# Fitting a minibinder to glucose-6-phosphate isomerase

How does a small protein grip a surface where aromatic rings lie among charged and polar groups? Covering the rings sheds water favorably, but each polar group buried along the way needs a new partner. Our target, a bacterial glucose-6-phosphate isomerase, poses this problem to a 65-residue minibinder. Every structure and outcome here is computed, and none is measured.

Target sequence: MNLTQPFVTEIDFASGQLSPARHVYQRRLSDMPGYYADADAVERTFANEGDRLIYEVQSVVLPADEGQLPHCTTRILPGRIGAEYHMTKGHFHARREQGEVYFGLSGQGMLLLQTADGKTSVQPIKAGTAAYVPPYWAHRTVNIGAEDFVFFCVWTAEAGHDYATIERDGFRKLIVLRDGQPTIIDNPKFI

Starting binder: MVDFKELMEELKEKYGKTLKELQAINKTAEELGLVDPETGEPREISEEEAKEYVRKLEEELKKLR

Predicted complex (target, then binder):
Amino acid sequence: MNLTQPFVTEIDFASGQLSPARHVYQRRLSDMPGYYADADAVERTFANEGDRLIYEVQSVVLPADEGQLPHCTTRILPGRIGAEYHMTKGHFHARREQGEVYFGLSGQGMLLLQTADGKTSVQPIKAGTAAYVPPYWAHRTVNIGAEDFVFFCVWTAEAGHDYATIERDGFRKLIVLRDGQPTIIDNPKFI
Amino acid sequence: MVDFKELMEELKEKYGKTLKELQAINKTAEELGLVDPETGEPREISEEEAKEYVRKLEEELKKLR
């Protein structure tokens, strides 16, 4: 039996940088086909800037054994695609009965939550906010601020990720800039 | 084994001039199971897997023209 050894990880709250260095992955405009409502805005963004970086994840990867608690930081860059703020893809856990904890480190964000039968919730997150994602809630995180939004997540290793359901169905709510303010609106796809 | 991360970077440089071409590169890797489904990161692949990826990708790129 190989025991996972205890360790610590230092977190830079402004950047989400982990020390020692961990696994890092990024999501760019080309990684998010069909996620933003304004397809023309996506094309214009690409034409003007190329494949814009939307967010970066730094992950502490652990064995996929029961009881292991992988954790990460995510840094969502400020900005919009058309009116819609930068956001993570969003997903259900593959094992629906598994929860997750989010903890805000810096910047301003919103956690958008949805059940399969269409219940929704939106939770503001800032530095010091602990947000609980219960079993059976899909979740997506949105940067509504002018600076990087950085947060920390812990989940169970056996939870897994189901991106396909959200990629197909989307979220019932969008978060957009409207009249100078971050605004929660109904997704036109559902009207 | 083939360094699939490097192969994808080379293909993005060679073929990824439009958003749709970049999306095809990423989507083909996902469909063939050559990336981590959680992170999207390329894994090490066999030479046979690399040949199939290139064949499938070229097929998809032709549809865009």

The binder initially meets the target in two places. On its second helix, L19, L22, Q23 and N26 gather around target S30, while the following loop reaches target H23, Y25, R27 and H161. Each mutant is made from the running best and compared with it.

## L19->M, Q23->D and T39->Q

Q: Would we regret ordering L19->M, Q23->D and T39->Q?

A: Probably; predicted binding gets worse. Originally, binder L19 rests against target S30 and F46, Q23 against target S30 and P33, and T39 against target Y25. The mutant cannot be placed reliably, so its contacts offer no explanation.

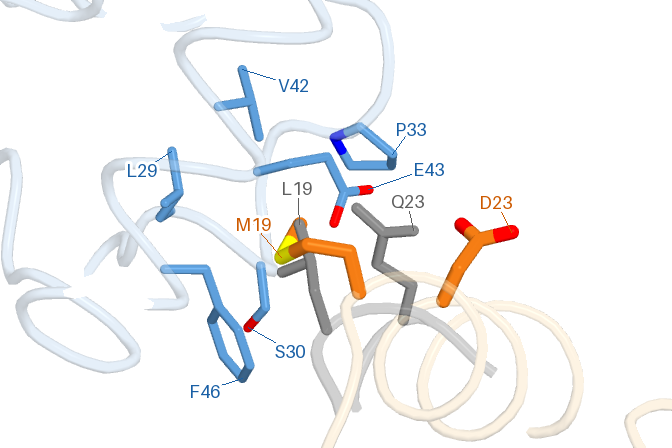
L19->M and Q23->D near target S30, P33 and F46, with old side chains gray, new ones orange and target residues blue. Here and below, any dashes link polar atoms that lie close in one sampled model; the text counts only contacts that most of the models share.

## T18->V and L19->E

Q: What do T18->V and L19->E do to binding strength?

A: Predicted strength decreases. Binder T18 only grazes target F46, whereas L19 lies against it. No dependable binding position emerges, though a carboxylate is plausibly a poor substitute for leucine beside that ring.

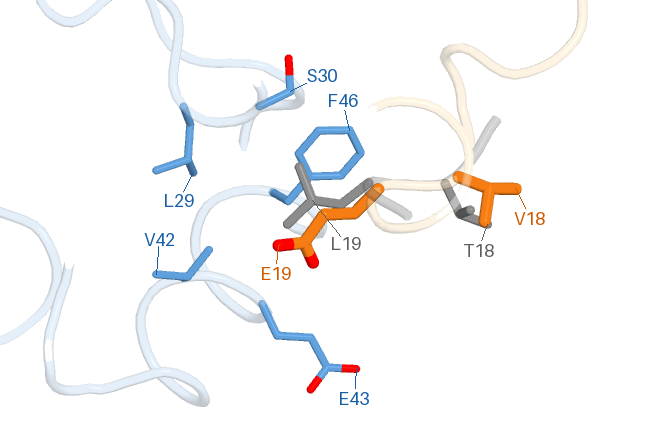
T18->V and L19->E near target L29, S30 and F46.

## P37->I and G40->M

Q: With P37->I and G40->M, would you call the binder stronger or weaker?

A: Stronger, by prediction. In the binder's loop, G40 hardly reaches target R27, but M40 lies against target Y25 and Y163. Position 37 merely shifts from brushing target Y163 to brushing H161. Binder L19 adds target L29, and E30 gains salt bridges to target R27 and K89, although E38 and T39 lose contacts.

Methionine probably helps by covering aromatic surface, but the mutations are not tested separately. Both enter the running best.

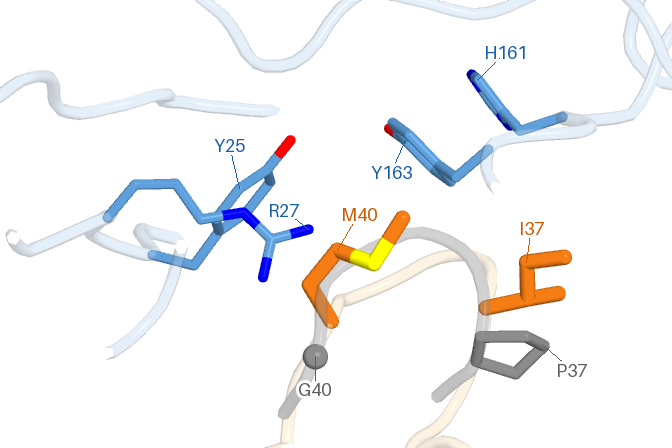
P37->I and G40->M with target Y25, R27, H161 and Y163.

## Q23->E and E38->D

Q: Is Q23->E with E38->D an order we would regret?

A: Probably; modelled binding gets far worse. Binder Q23 sits against target S30 and P33, while E38 has no consistent partner at this stage. The mutant's placement is uncertain, leaving the loss unexplained.

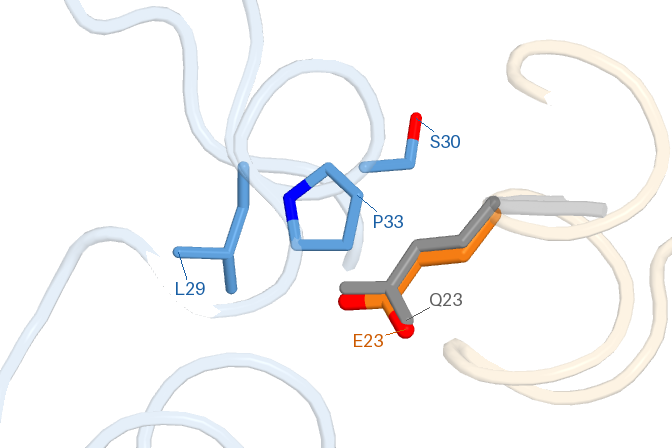
Q23->E beside target L29, S30 and P33.

## T18->W, K27->N and T39->M

Q: How do T18->W, K27->N and T39->M affect binding strength?

A: Computed strength drops sharply, and no trustworthy complex emerges. Asparagine cannot preserve the salt bridge from binder K27 to target E167. Larger side chains may also fit badly where binder T18 skims target F46 and T39 meets target H23.

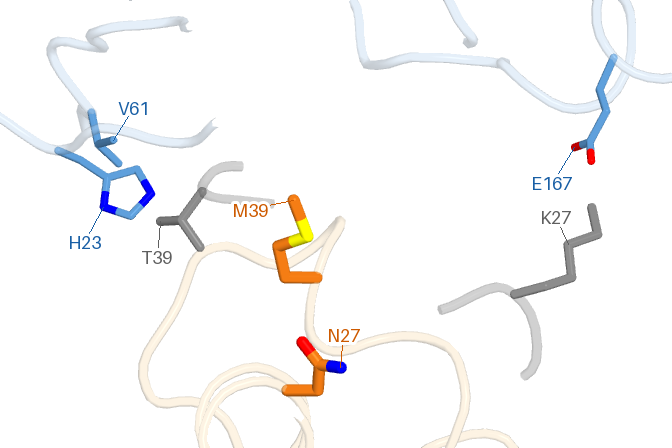
T39->M and K27->N laid onto the earlier design's pose, with target H23, V61 and E167.

## F4->L, Q23->E and P42->K

Q: Do F4->L, Q23->E and P42->K make a stronger or weaker binder?

A: Much stronger, as modelled, and this becomes the running best. Binder E23 keeps glutamine's contacts with target S30 and P33. Positions 4, in the first helix, and 42, in the loop, have no lasting target contact before or after. Binder E38 now leans on target H161, while E30 loses its salt bridges.

These shifts hardly explain so large a gain. Notice that Q23->E also appears in an earlier losing mutant, so the accompanying mutations matter.

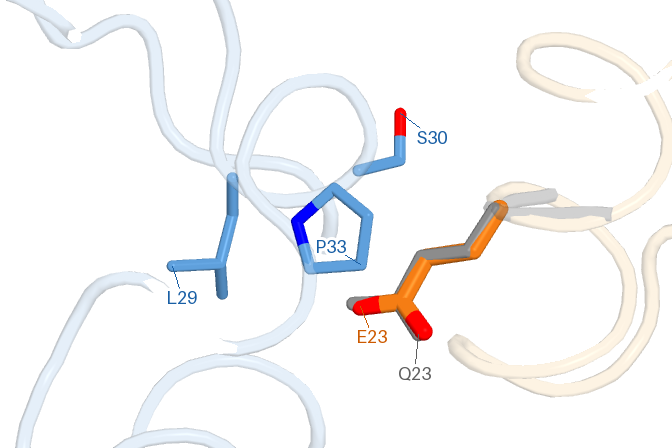
Q23->E with target L29, S30 and P33.

## M40->E and E41->N

Q: Would we be sorry to order M40->E and E41->N?

A: Probably; binding is predicted to get much worse. Binder M40 covers target Y25 and R27, but E40 leaves them and joins N41 against target H23. Binder I37 moves onto target Y25 and Y163, while T39 loses its packing against target H23 and V61. The loop seems to rearrange once its hydrophobic anchor is gone.

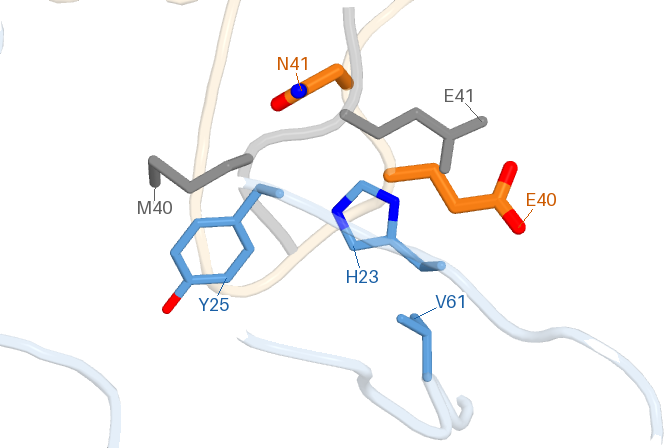
M40->E and E41->N near target H23, Y25 and V61, with the old binder laid onto the new pose.

## V2->I, E38->D and K51->E

Q: What is the impact of V2->I, E38->D and K51->E?

A: Predicted binding strength increases, and all three are carried forward. Binder D38 keeps the hydrogen bonds to the backbone and side chain of target H161, though it no longer rests on target G160. Binder T39 loses its packing on target H23, and positions 2 and 51 still lack stable target contacts.

The shorter aspartate may hold the same bonds with less flexibility to surrender. Yet E38->D is not isolated here, and it earlier accompanies a large loss.

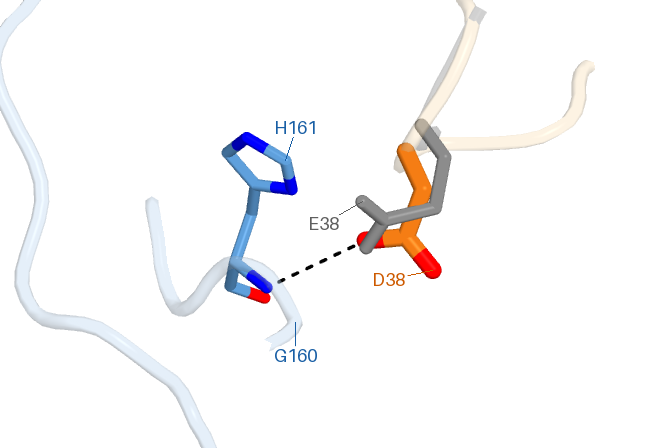
E38->D beside target G160 and H161.

## L22->R, E23->M and M40->G

Q: If we make L22->R, E23->M and M40->G, is the result stronger or weaker?

A: Weaker, by prediction. Binder R22 gains a salt bridge to target D51 and keeps target F46, but gives up target S30. Binder M23 retains glutamate's neighbors, while G40 only skims target H23 and Y25. The new charge pair apparently cannot repay the lost packing.

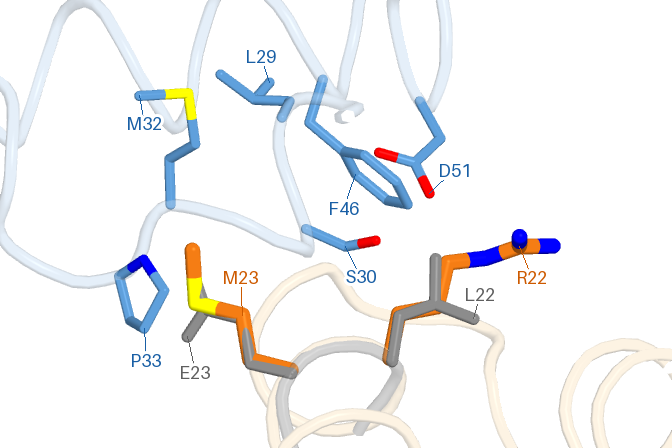
L22->R and E23->M with target S30, P33, F46 and D51.

## D38->N, M40->I and E41->H

Q: Would ordering D38->N, M40->I and E41->H be cause for regret?

A: Probably; expected binding is far worse. These binder loop positions previously hold target H161, Y25, R27 and H23. Removing two negative charges and adding a branched side chain could disturb that arrangement, but the mutant's position is too uncertain to tell.

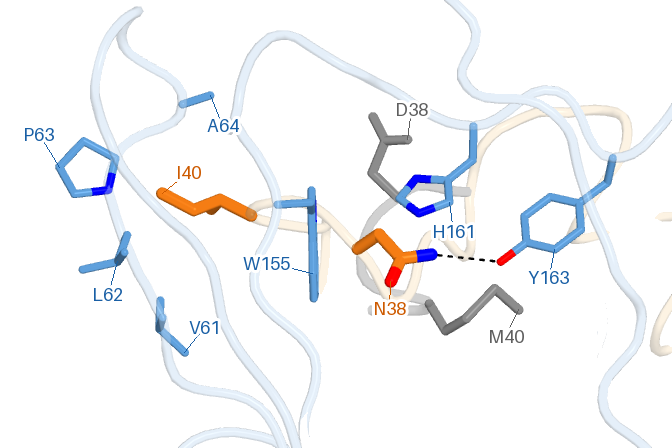
D38->N and M40->I with target V61, W155, H161 and Y163.

## L22->Y and R55->K

Q: How does binding respond to L22->Y and R55->K?

A: Its computed strength decreases. Binder Y22 meets target S30, F46 and D51 just as leucine does, and position 55, in the third helix, has no regular target partner. The ring may fit less comfortably, but the contacts reveal no cause.

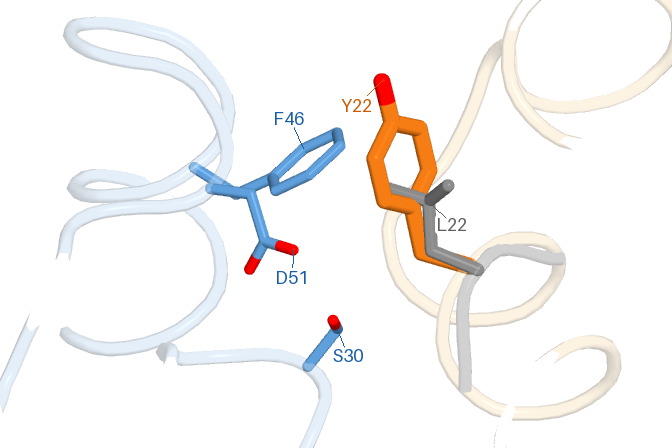
L22->Y among target S30, F46 and D51.

## K17->R, L19->Y and M40->F

Q: Stronger or weaker with K17->R, L19->Y and M40->F?

A: Far weaker, as predicted. Binder Y19 adds target V42 and E43, plus a hydrogen bond to the backbone of target L29. Binder F40 extends to target D31, and position 17 still only grazes target F46.

Elsewhere, binder E23 loses target S30, T39 trades packing on target V61 for H23, and E30 pairs with target K89 but nears the like-charged target D31. The bulky rings may gain their contacts by displacing their neighbors.

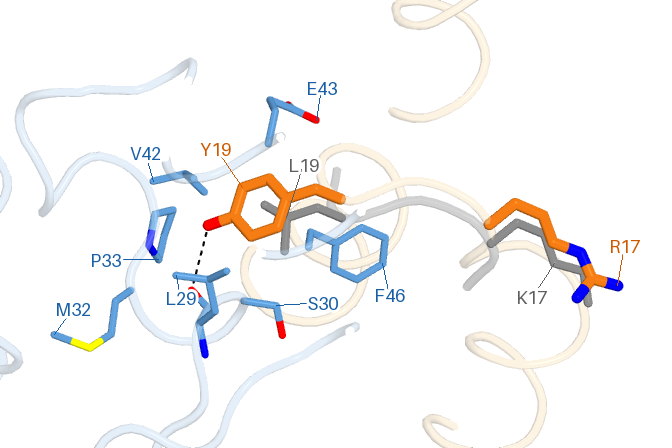
K17->R and L19->Y near target L29, V42, E43 and F46.

## T18->L and L22->I

Q: Are T18->L and L22->I mutations we would regret ordering?

A: Probably; predicted binding falls steeply, with no reliable placement. Isoleucine branches closer to the backbone and may not reproduce the fit of binder L22 against target S30, F46 and D51. Binder L18, replacing a threonine at the edge of target F46, could also be responsible.

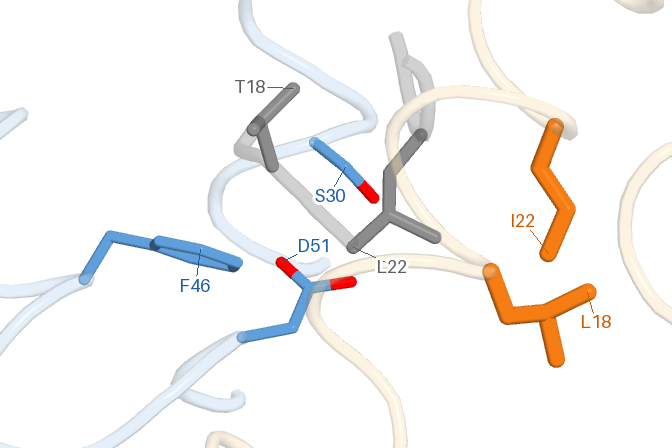
T18->L and L22->I laid onto the earlier design's pose, with target S30, F46 and D51.

## M40->G and E41->F

Q: What happens to binding strength with M40->G and E41->F?

A: Modelled strength decreases greatly. Binder F41 stays against target H23 and adds a backbone hydrogen bond to it, and E30 pairs with target K89. Glycine, however, has no side chain to cover target Y25 and R27, which likely outweighs those gains.

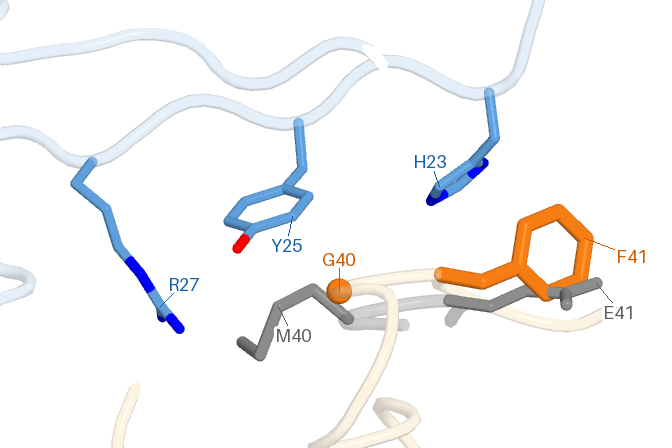
M40->G and E41->F with target H23, Y25 and R27.

## L22->I, M40->G and R65->K

Q: Would you expect a stronger or weaker binder from L22->I, M40->G and R65->K?

A: Weaker, the prediction says. Binder I22 keeps target S30 and F46 but loses D51, and G40 scarcely reaches target Y25. The binder's terminal residue 65 stays unengaged. Binder I37 gains target Y163, and E30 pairs with target R27 while approaching target D31. Lost packing is again a plausible cause.

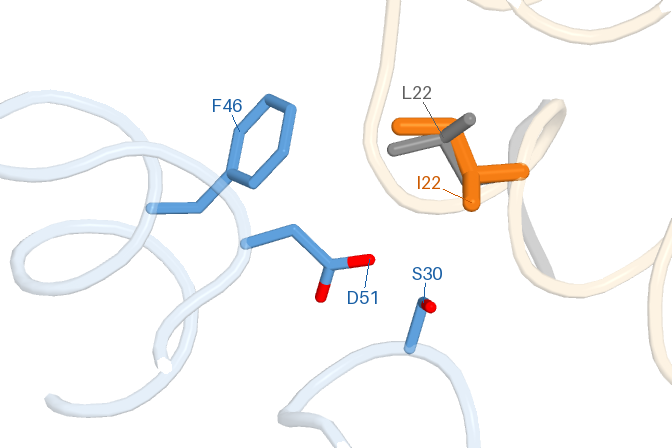
L22->I beside target S30, F46 and D51.

## E23->R and R65->K

Q: Would we regret an order for E23->R and R65->K?

A: Probably; computed binding gets far worse. Binder R23 still lies against target S30 and P33, but N26 loses its hydrogen bond to the backbone of target S30. Since binder position 65 has no consistent partner, the long, oppositely charged arginine is the likelier cause.

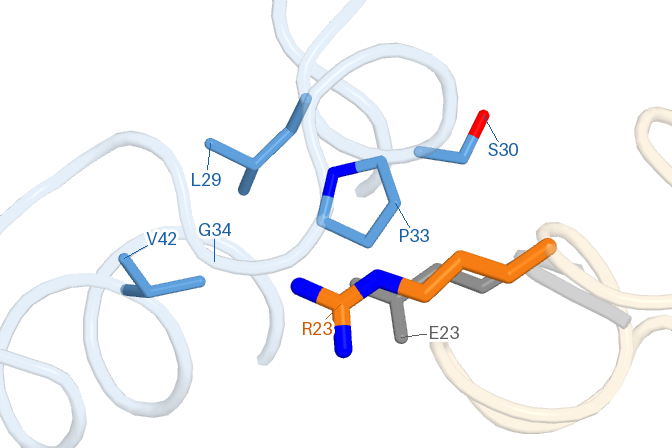
E23->R near target S30, P33 and G34.

## K27->N and D38->N

Q: What effect do K27->N and D38->N have on binding strength?

A: Predicted strength decreases sharply. Binder N27 loses lysine's salt bridge to target E167, while N38 keeps the hydrogen bonds to target H161 but no longer packs against it. Either lost charge could matter, and this mutant cannot separate them.

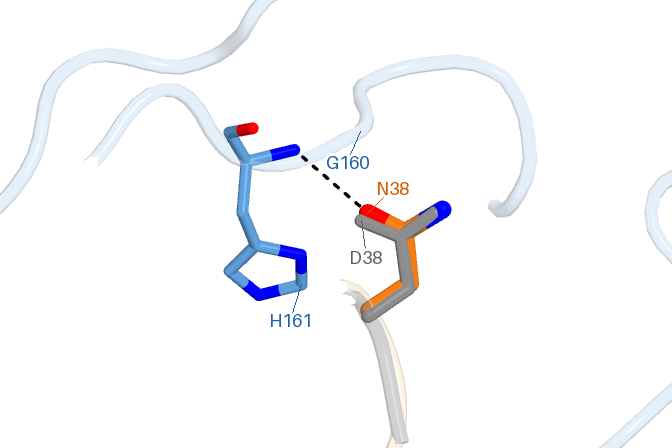
D38->N beside target G160 and H161.

## What this target wants

The best design overall carries V2->I, F4->L, Q23->E, P37->I, E38->D, G40->M, P42->K and K51->E. It is predicted to bind far better than the start, with a confidently modelled interface.

Final binder: MIDLKELMEELKEKYGKTLKELEAINKTAEELGLVDIDTMEKREISEEEAEEYVRKLEEELKKLR

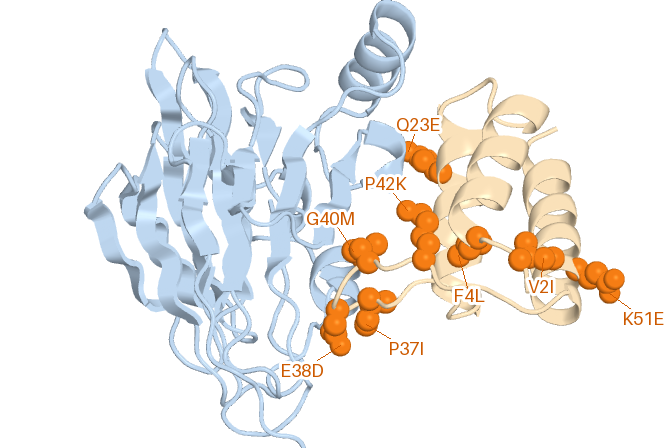
The final complex, with the target pale blue, the binder pale orange and side chains that differ from the start as orange spheres.

On the binder's helix, the predictions favor leucines at 19 and 22 against target S30 and F46, and glutamate at 23 beside target P33. They also favor retaining N26, which hydrogen-bonds to target S30 and D31, and a positive K27 opposite target E167.

In the binder's loop, they favor a short acid at 38 for target H161 and a flexible, hydrophobic methionine at 40 over target Y25 and R27. Binder T39 and E41 complete the patch at target H23, with T39 also touching target V61.

The predictions disfavor mutants that enlarge or charge the leucines, replace M40, put arginine at 23 or neutralize 27 and 38. Because the mutations come in groups, each preference is an inference, but together they suggest that preserving the fit of helix and loop matters more than adding contacts.